# Side-chain swaps in an antibody Fv against putative ripening-related protein 7

Target, putative ripening-related protein 7 from a seed plant (possibly a single domain): MTVNGFKRGEDGGGAASCDGRFHSDDDLIVALSSRWYAGGKRCGKAIRITAESGRTVRARVVDECDSKGGCRNNIVDSSRAVWKALGLHTDVGEVHITWSDA

Starting Fv: VH: EVQLVESGGGLVQPGGSLRLSCAASEITISDYVMRWVRQAPGKGLEWVSDIYIGGVTDYADSVKGRFSISRDNSKNTMYLQMSDLRAEDTAVYYCARDDMEWAKLSDVWGQGTTVTVSS VL: DIQMTQSPASLSASVGDRVTISCQASQDIMKYLNWYQHKPGRAPKLLIFDASSLQTGVPSRFSGSGSGTHFTLTISSLQPEDIATYYCLQTLVIQGTFGGGTKVEIK

Computed backbone of the complex, before any changes:
């Protein structure tokens, strides 16, 4: 899991792929690697994300973490709110998580 | 209108078992996270268990290892198998739907079924 | 585990009164708090989600506010049909935690 900005002018790039809109970083939202994004089939769907601590949060899929833009396979690129809810500091940059469809 | 109807409550002795059912109409329960919540006499609401669309389950610590949530999609019905029942499990049991796409948690509830654990 | 503390445990008010119910979380839960109304012998009913969003079909006299650790439910003009117990629920983590409830009665 990595951290992404979803507002206009942040490191997330353009508007979210699912709806063509920017989103608040206080929302529990994610961008998924292209294979998990599944061509938009997960747009608007929730996933459950579990940190190594066992803490689990629900997050809505709003965007693609595009491999053409340098995103690796197997990335959940999450808002700062998701990191905070899992008890994680974004300065870590990348952490292991598990996820499933909610 | 969407309806959830609980059944299977009753009087049971300590250490006994009981199976609760939650039948749904006008929704397909496999499209939603389904949940059990209970209310003991004179107490507030307490979360009991969830079952997720992919079949993953979660339980409150107070019931973990004694209760099992499941669903039968062909019958559009969710179940709570309760075992090793204790006096503190006496409550009204509600089923509820979580609409995860719209972040509306527990937006539809049943009217409840009563479980009494007493000698 | 996130603990939710509601206050008061009960209150009595007159028809037309402004009623305020508080809910406090043991940690920062951002906006992830819902309010429910429960009348005896009836199904619980969602009133407010995400701290301040009004559920469809809920009268506009109900409103929610707050973020972080302190939240309020307000009934701007209490009606006889609002006699119920009101619960908050934290929705930040999957193991949802209800507050202890606030019983609202008419004087």
């Amino acid at each position: 899991m990595t951290v992404n900005g979803f507002k206009r002018g942040e490191d997330g790039g353009g508007a979210a792929s699912c709806d063509g809109r920017f989103h608040s970083d206080d929302d529990l939202i994610v961008a998924l690697s292209s294979r998990w994004y599944a061509g938009g089939k997960r747009c608007g769907k929730a996933i459950r994300i579990t940190a190594e601590s066992g803490r689990t949060v629900r997050a809505r899929v709003v965007d693609e973490c595009d491999s053409k833009g340098g995103c690796r396979n197997n990335i959940v690129d999450s808002s700062r709110a998701v990191w905070k809810a899992l008890g994680l500091h974004t300065d870590v940059g990348e952490v292991h998580i598990t996820w499933s469809d909610a | 209108e969407v309806q959830l109807v609980e059944s299977g409550g009753g009087l049971v002795q300590p250490g006994g078992s009981l199976r609760l059912s939650c039948a749904a109409s006008e929704i397909t329960i496999s499209d939603y996270v389904m949940r059990w919540v209970r209310q003991a006499p004179g107490k507030g609401l307490e979360w009991v268990s969830d079952i997720y669309i992919g079949g993953v389950t979660d339980y409150a610590d107070s019931v973990k290892g004694r209760f099992s949530i499941s669903r039968d999609n062909s019958k559009n019905t969710m179940y709570l198998q309760m075992s090793d029942l204790r006096a503190e499990d006496t409550a009204v049991y509600y089923c509820a739907r979580d609409d995860m796409e719209w972040a509306k948690l527990s937006d539809v509830w049943g009217q409840g079924t009563t479980v009494t654990v007493s000698s | 585990d996130i603990q939710m503390t509601q206050s008061p445990a009960s209150l009595s008010a007159s028809v037309g009164d402004r009623v305020t119910i508080s809910c406090q979380a043991s940690q920062d839960i951002m906006k992830y708090l819902n309010w429910y109304q429960h009348k005896p012998g009836r199904a619980p009913k969602l009133l407010i989600f995400d701290a301040s969003s009004l559920q469809t079909g809920v009268p506009s006299r109900f409103s929610g506010s707050g973020s972080g650790t302190h939240f309020t439910l307000t009934i701007s003009s209490l009606q006889p049909e609002d006699i119920a117990t009101y619960y908050c629920l934290q929705t930040l983590v999957i193991q949802g935690t209800f507050g202890g409830g606030t019983k609202v009665e008419i004087k």

The site spans strands carrying Arg48, Arg55, Thr56 and Arg58, a helix with Ala81, Lys84 and Ala85, the Asp26–Leu28 loop and the terminal Ala102. Binder residues take the prefix H: (heavy chain) or L: (light chain), and target residues have none. Numbering is sequential along each chain.

Every structure and binding outcome here comes from computation rather than measurement. Each design is built on and compared with the template, the best sequence so far.

## H:D58N

With H:D58N, the modelled complex seems more loosely bound. H:Asp58 in CDR-H2 forms a salt bridge with Arg48. Asparagine keeps the shape but drops the charge, which probably matters opposite an arginine. The variant's placement is too uncertain to read new contacts.

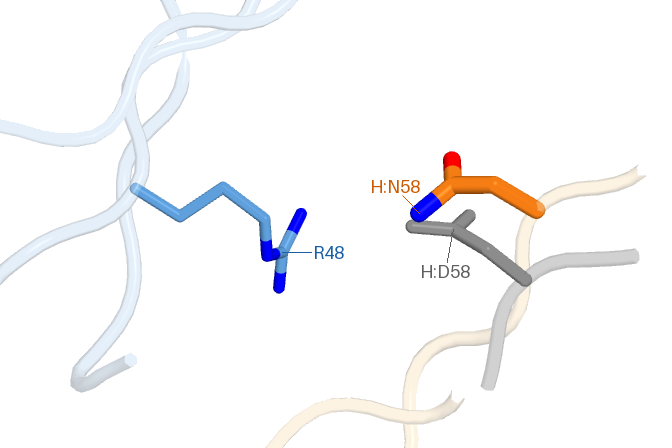
H:D58N beside Arg48, with the old side chain gray, the new one orange and target residues blue. Only one of the repeated predictions is pictured each time, with dashes for its possible hydrogen bonds; the text goes by what most predictions agree on, which may be fewer bonds.

## L:I94Y

In silico, the L:I94Y variant's affinity declines relative to the template. L:Ile94 in CDR-L3 rests against Arg48, Thr56 and Arg58 and makes a backbone-to-backbone hydrogen bond with Thr56. A tyrosine ring may be too bulky for that close approach, though no reliable pose emerges to check.

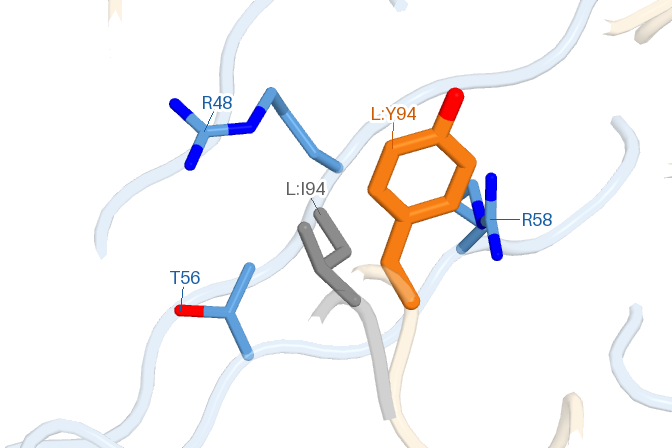
L:I94Y laid onto the earlier pose, with Arg48, Thr56 and Arg58.

## H:Y52L + L:D28T

Next is H:Y52L + L:D28T. Predicted call: reduces binding. H:Tyr52 in CDR-H2 lies against Arg48 and Ala102, while L:Asp28 in CDR-L1 touches and salt-bridges Lys84. The swaps remove a ring and a charge together, and with the pose unsettled, neither can be singled out.

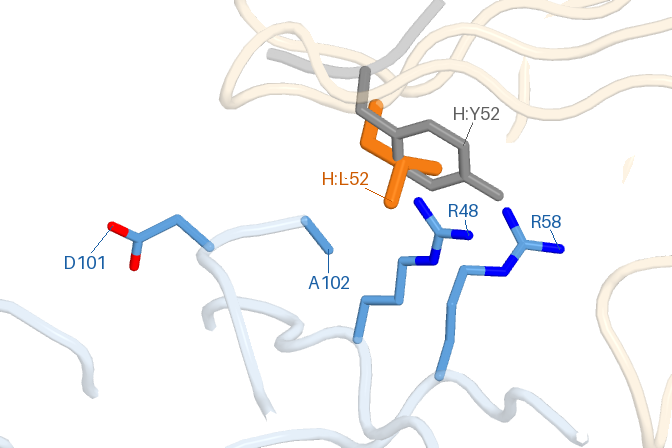
H:Y52L with Arg48, Arg58, Asp101 and Ala102.

## L:K31Y + L:L92M

With L:K31Y + L:L92M, the predicted complex seems less tightly bound. L:Lys31 in CDR-L1 pairs with Asp27, and L:Leu92 in CDR-L3 sits against Ala85. Tyrosine cannot form that salt bridge, and methionine is more flexible than leucine. Either could contribute, and the new contacts are uncertain.

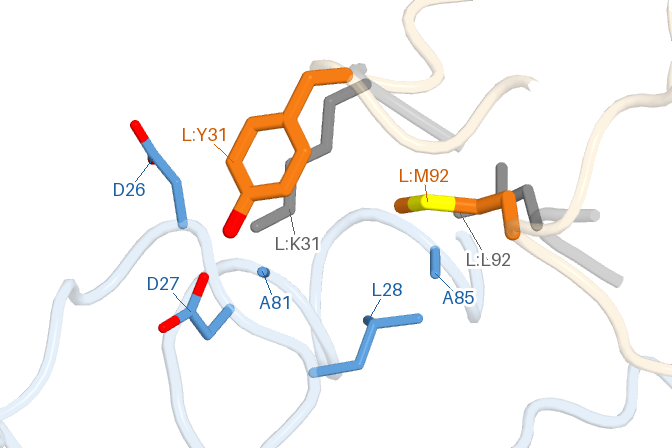
L:K31Y + L:L92M laid onto the earlier pose, with Asp26, Asp27, Leu28, Ala81 and Ala85.

## L:Y32F + L:L92Y

The computed affinity of L:Y32F + L:L92Y falls below the template's. L:Tyr32 in CDR-L1 leans on Leu28 and hydrogen-bonds to the backbone of Asp26 and Leu28. Phenylalanine lacks the hydroxyl for this, while tyrosine at L:92 may crowd the helix at Ala85. No dependable placement is available to test either idea.

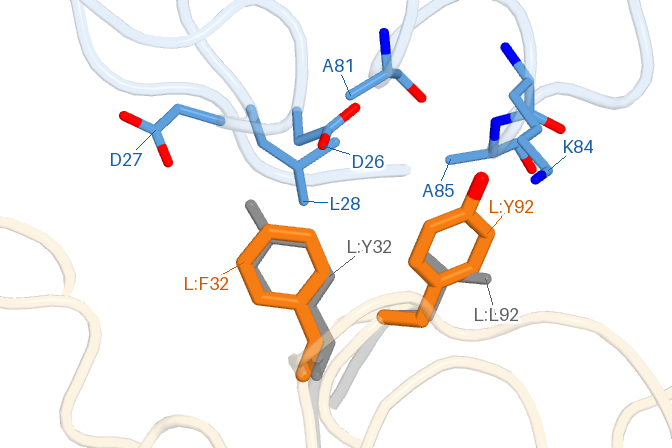
L:Y32F + L:L92Y laid onto the earlier pose, with Asp26, Asp27, Leu28, Ala81, Lys84 and Ala85.

## H:D58L + L:D28K

For H:D58L + L:D28K, the predicted call is weaker binding. The acids that pair with Arg48 and Lys84 both go, and the new lysine would face a like charge. The pose is unresolved, but the result fits the earlier losses involving these aspartates.

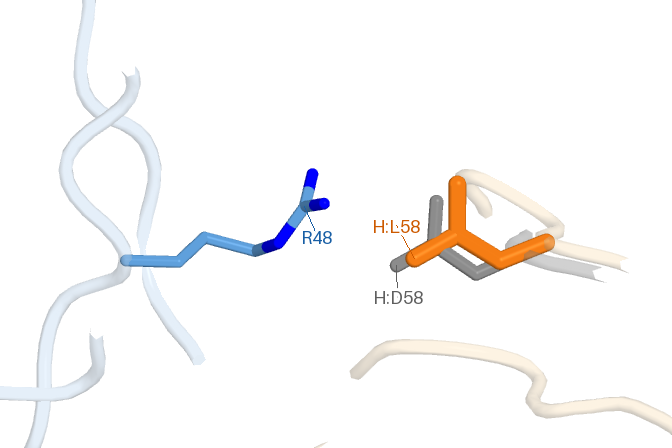
H:D58L laid onto the earlier pose, with Arg48.

## H:V56N + L:I94V

With H:V56N + L:I94V, the modelled complex seems more tightly bound. H:Val56 in CDR-H2 only touches Arg48. Asparagine keeps that contact and adds hydrogen bonds to Ser100 and the Asp101 backbone. The smaller L:Val94 lets go of Arg48 but retains Arg58 and Thr56, including the backbone bond.

Nearby, L:Gln95 now hydrogen-bonds to the backbone of Gly54 and Thr56, and L:Val93 reaches Ala85. Packing fades between H:Ile53 and Ala102, H:Met100 and Ala46, and H:Leu105 and Arg58. The added hydrogen bonds plausibly outweigh these losses, though the credit cannot be divided between the swaps. Both enter the template.

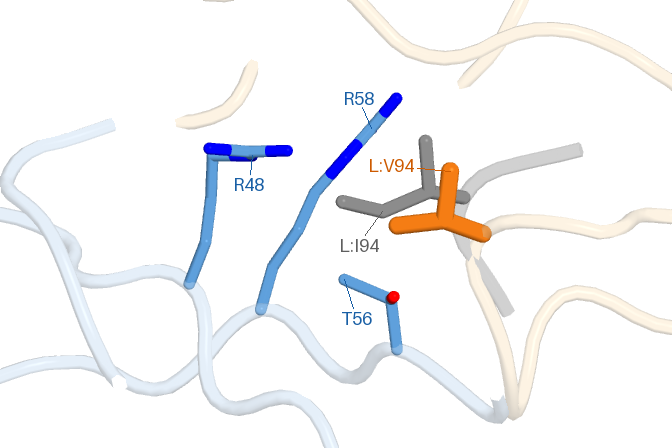
L:I94V with Arg48, Thr56 and Arg58.

## H:K104R

In silico, the H:K104R variant's affinity improves over the template. Neither lysine nor arginine at this CDR-H3 position touches the target consistently, and a backbone hydrogen bond between H:Gly54 and Ala102 disappears. The contacts do not explain the gain. The swap is carried forward.

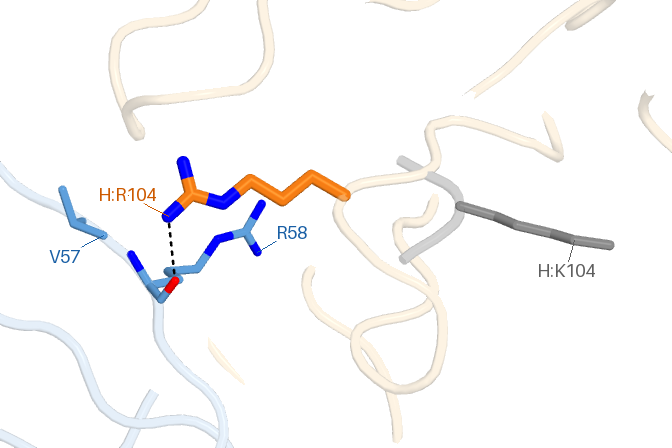
H:K104R near Val57 and Arg58, with the old binder laid onto the new pose.

## L:Y32W

Next is L:Y32W. Predicted call: reduces binding. Tryptophan still covers Leu28 but loses tyrosine's hydrogen bonds to the Asp26 and Leu28 backbone. The cause may be those bonds, the larger ring's fit against the loop, or both.

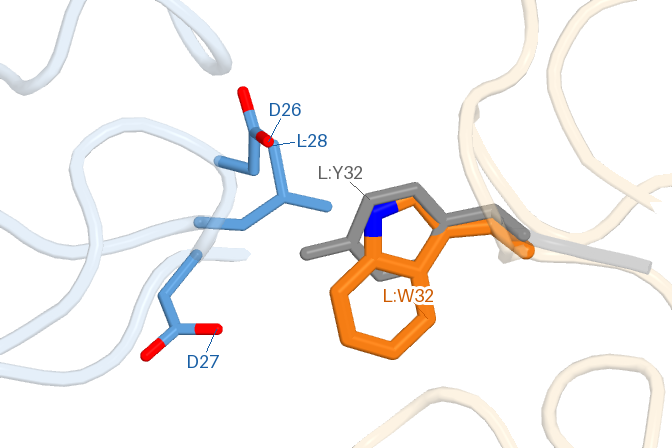
L:Y32W with Asp26, Asp27 and Leu28.

## H:R104Q + L:Y32F

With H:R104Q + L:Y32F, the predicted complex seems about as tightly bound. L:Phe32 keeps the Leu28 contact without the hydrogen bonds, and H:Gln104 only grazes Arg58. Elsewhere, H:Gly54 regains its bond to Ala102, H:Glu101 packs against Lys45 and bonds to the Ala46 backbone, and L:Val94 leaves Arg58.

Either the gains offset the missing hydroxyl, or ring size matters more than the hydroxyl does. The template is unchanged.

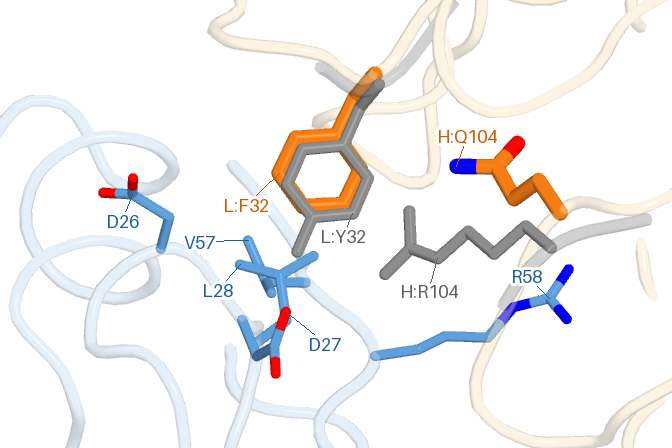
H:R104Q + L:Y32F with Asp26, Asp27, Leu28, Val57 and Arg58.

## H:N56D + L:M30H

The computed affinity of H:N56D + L:M30H drops far below the template's. H:Asn56 bonds to Ser100 and the Asp101 backbone, and L:Met30 in CDR-L1 nestles against Asp26, Ala81 and Lys84. Aspartate loses the amide's hydrogen-bond donor and brings negative charge near Asp101, while histidine replaces a pliable chain with a polar ring. Both are plausible costs, but no trustworthy pose results.

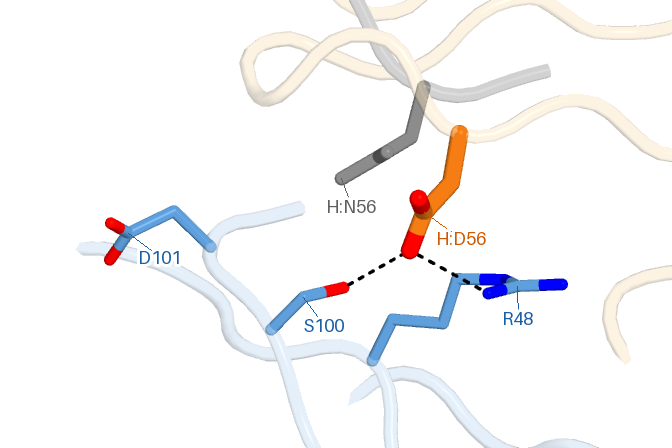
H:N56D with Arg48, Ser100 and Asp101.

## L:M30Y + L:Y32R

For L:M30Y + L:Y32R, the predicted call is much weaker binding. L:Tyr30 touches the same residues as methionine. L:Arg32 keeps the Asp26 backbone bond and Leu28 packing but loses the Leu28 backbone bond. L:Leu92 gains contact with Leu28, while the salt bridge from L:Lys31 to Asp27 breaks. Longer or bulkier neighbours may disturb that lysine, though these changes only partly explain so large a drop.

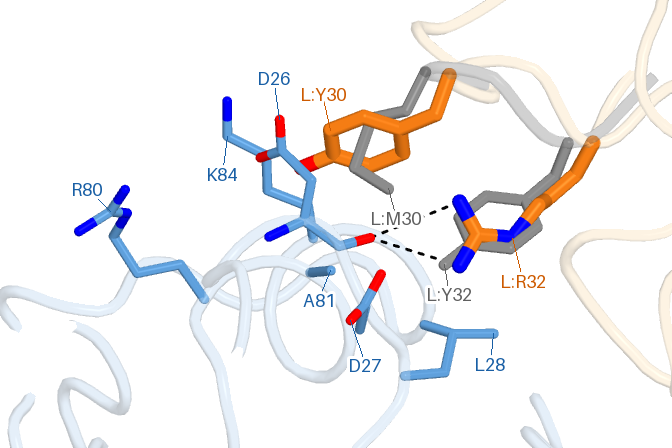
L:M30Y + L:Y32R with Asp26, Asp27, Leu28, Arg80, Ala81 and Lys84.

## H:I53M + L:M30I

With H:I53M + L:M30I, the modelled complex seems more tightly bound. In CDR-H2, H:Met53 settles against Ala102, which isoleucine only brushes. L:Ile30 keeps Asp26, Ala81 and Lys84 with a branched, less flexible chain that may cost less to order on binding. Either swap could be responsible, and both join the template.

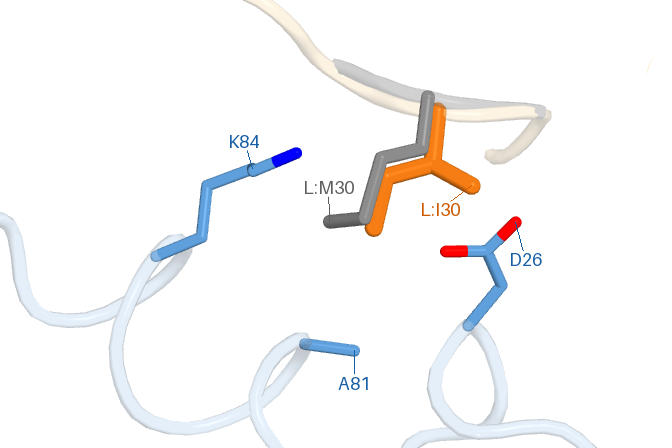
L:M30I with Asp26, Ala81 and Lys84.

## H:M53I + H:A103Q + L:Q27E + L:L92I

In silico, affinity with H:M53I + H:A103Q + L:Q27E + L:L92I improves over the template. In CDR-L1, L:Glu27 turns glutamine's hydrogen bond with Arg55 into a salt bridge. L:Ile92 sits on Ala85 as leucine does, and position H:103 in CDR-H3 still has no lasting target contact. H:53 reverts to isoleucine and a glancing touch on Ala102, so methionine appears dispensable there.

The new charge pair is the most evident explanation, but it is not tested alone. All four swaps are carried forward.

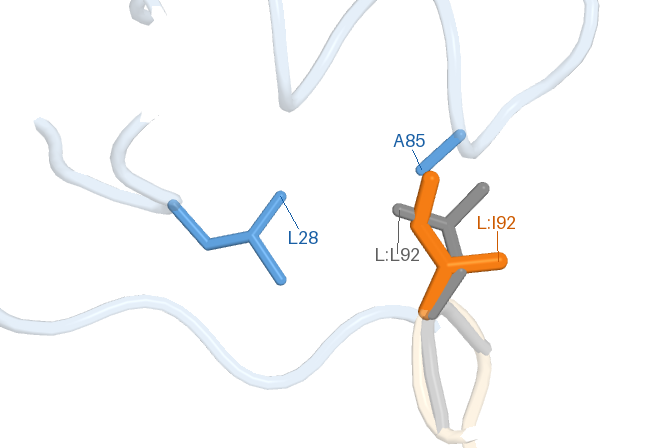
L:L92I with Leu28 and Ala85.

## H:Y52F + H:N56D + L:K31Y + L:V93T

Next is H:Y52F + H:N56D + L:K31Y + L:V93T. Predicted call: sharply reduces binding. H:Phe52 keeps tyrosine's contacts with Arg48, Arg58 and Ala102. H:Asp56 gains a salt bridge with Arg48 and keeps Ser100, but loses the Asp101 backbone bond.

L:Tyr31 reduces the Asp27 salt bridge to a hydrogen bond. In CDR-L3, L:Thr93 only skims Thr56 and Ala85, where valine packs against Ala85, and L:Val94 picks up Val57. No single cause is isolated, but H:N56D and L:K31Y each appear in an earlier predicted loss too.

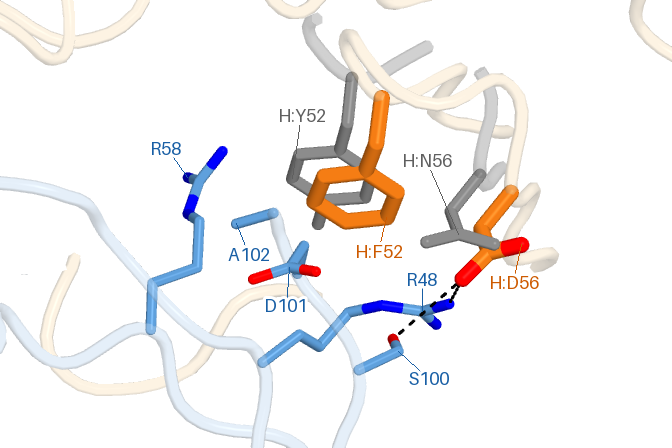
H:Y52F + H:N56D with Arg48, Arg58, Ser100, Asp101 and Ala102.

## H:Y52D + L:V93I

With H:Y52D + L:V93I, the predicted complex seems about as tightly bound. H:Asp52 keeps only Ala102, giving up the ring's contacts with Arg48 and Arg58 without pairing with either. The salt bridge from H:Asp98 in CDR-H3 to Arg58 also goes. L:Ile93 stays on Ala85, and L:Val94 adds Val57. The contacts do not show why these losses cost so little. The template stays.

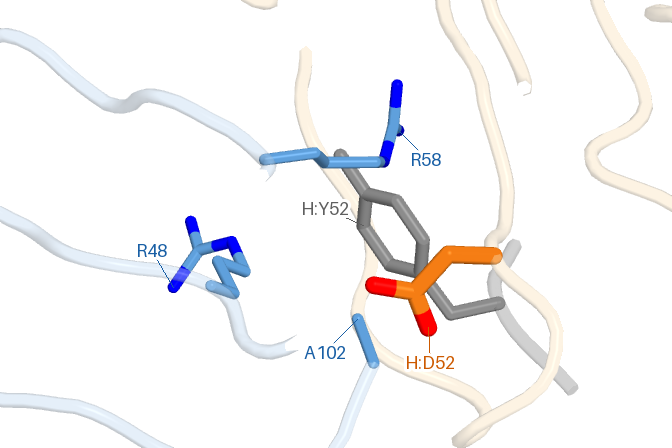
H:Y52D with Arg48, Arg58 and Ala102.

## L:V93I

The computed affinity of L:V93I is on par with the template's. The extra carbon reaches Arg55 while the Ala85 contact holds, with no clear benefit, so valine stays. This suggests that H:Y52D is also roughly neutral in the previous design.

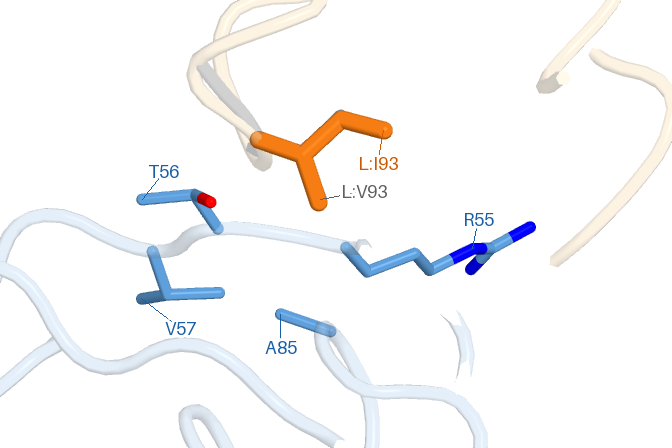
L:V93I with Arg55, Thr56, Val57 and Ala85.

## H:Y52D + L:Y32W

For H:Y52D + L:Y32W, the predicted call is weaker binding. H:Asp52 again retains only Ala102, and H:Asp98 again loses Arg58. L:Trp32 lies against Asp27 and Leu28 without tyrosine's backbone hydrogen bonds. Tryptophan is the likelier cause, since it also lowers predicted binding alone, whereas H:Y52D appears tolerated.

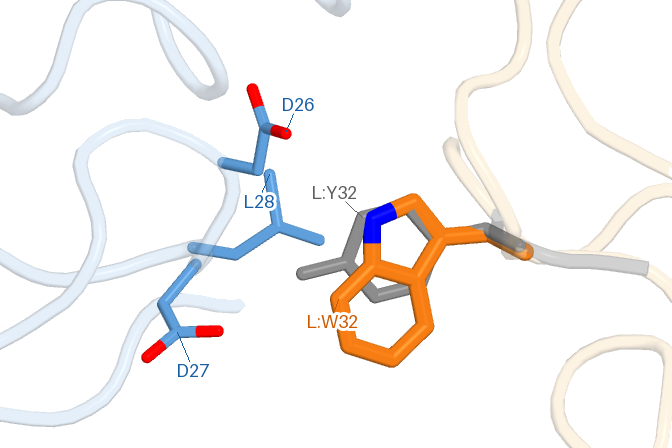
L:Y32W with Asp26, Asp27 and Leu28.

## The final template

The best design carries H:V56N + H:A103Q + H:K104R + L:Q27E + L:M30I + L:L92I + L:I94V. It is predicted to bind far better than the starting Fv, with a confidently modelled interface.

Final sequence: VH: EVQLVESGGGLVQPGGSLRLSCAASEITISDYVMRWVRQAPGKGLEWVSDIYIGGNTDYADSVKGRFSISRDNSKNTMYLQMSDLRAEDTAVYYCARDDMEWQRLSDVWGQGTTVTVSS VL: DIQMTQSPASLSASVGDRVTISCQASEDIIKYLNWYQHKPGRAPKLLIFDASSLQTGVPSRFSGSGSGTHFTLTISSLQPEDIATYYCLQTIVVQGTFGGGTKVEIK

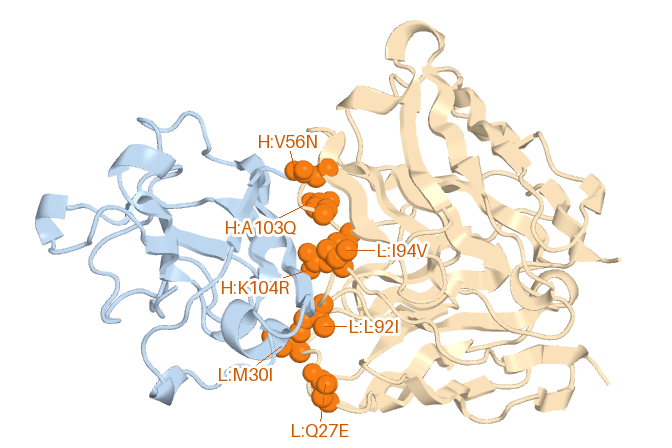
The whole final complex, target pale blue and binder pale orange, with side chains that differ from the start as orange spheres.

## What this target wants from a binder

The predictions favor matched charges: H:Asp58 opposite Arg48, L:Glu27 opposite Arg55, L:Asp28 opposite Lys84 and L:Lys31 opposite Asp27. Only the first is tested in isolation. The pairing of H:Asp98 with Arg58 appears more dispensable.

They also favor hydrogen bonds to the target's backbone, from a neutral asparagine at H:56 to Asp101, from L:Tyr32 to Asp26 and Leu28, and from L:Val94 and L:Gln95 to the strand at Gly54–Thr56. Compact, branched hydrophobic side chains suit the packing positions: isoleucine at L:30 and L:92 against the helix, valine or isoleucine at L:93, and valine at L:94. Arginine at H:104 is favored over lysine for reasons the contacts leave open, and H:52 can apparently do without its ring.

The models argue against removing the charge at H:58, or placing tryptophan at L:32 or tyrosine at L:94. On evidence from combined swaps only, they also disfavor aspartate at H:56, rings at L:30, L:31 or L:92, arginine at L:32 and loss of the acid at L:28.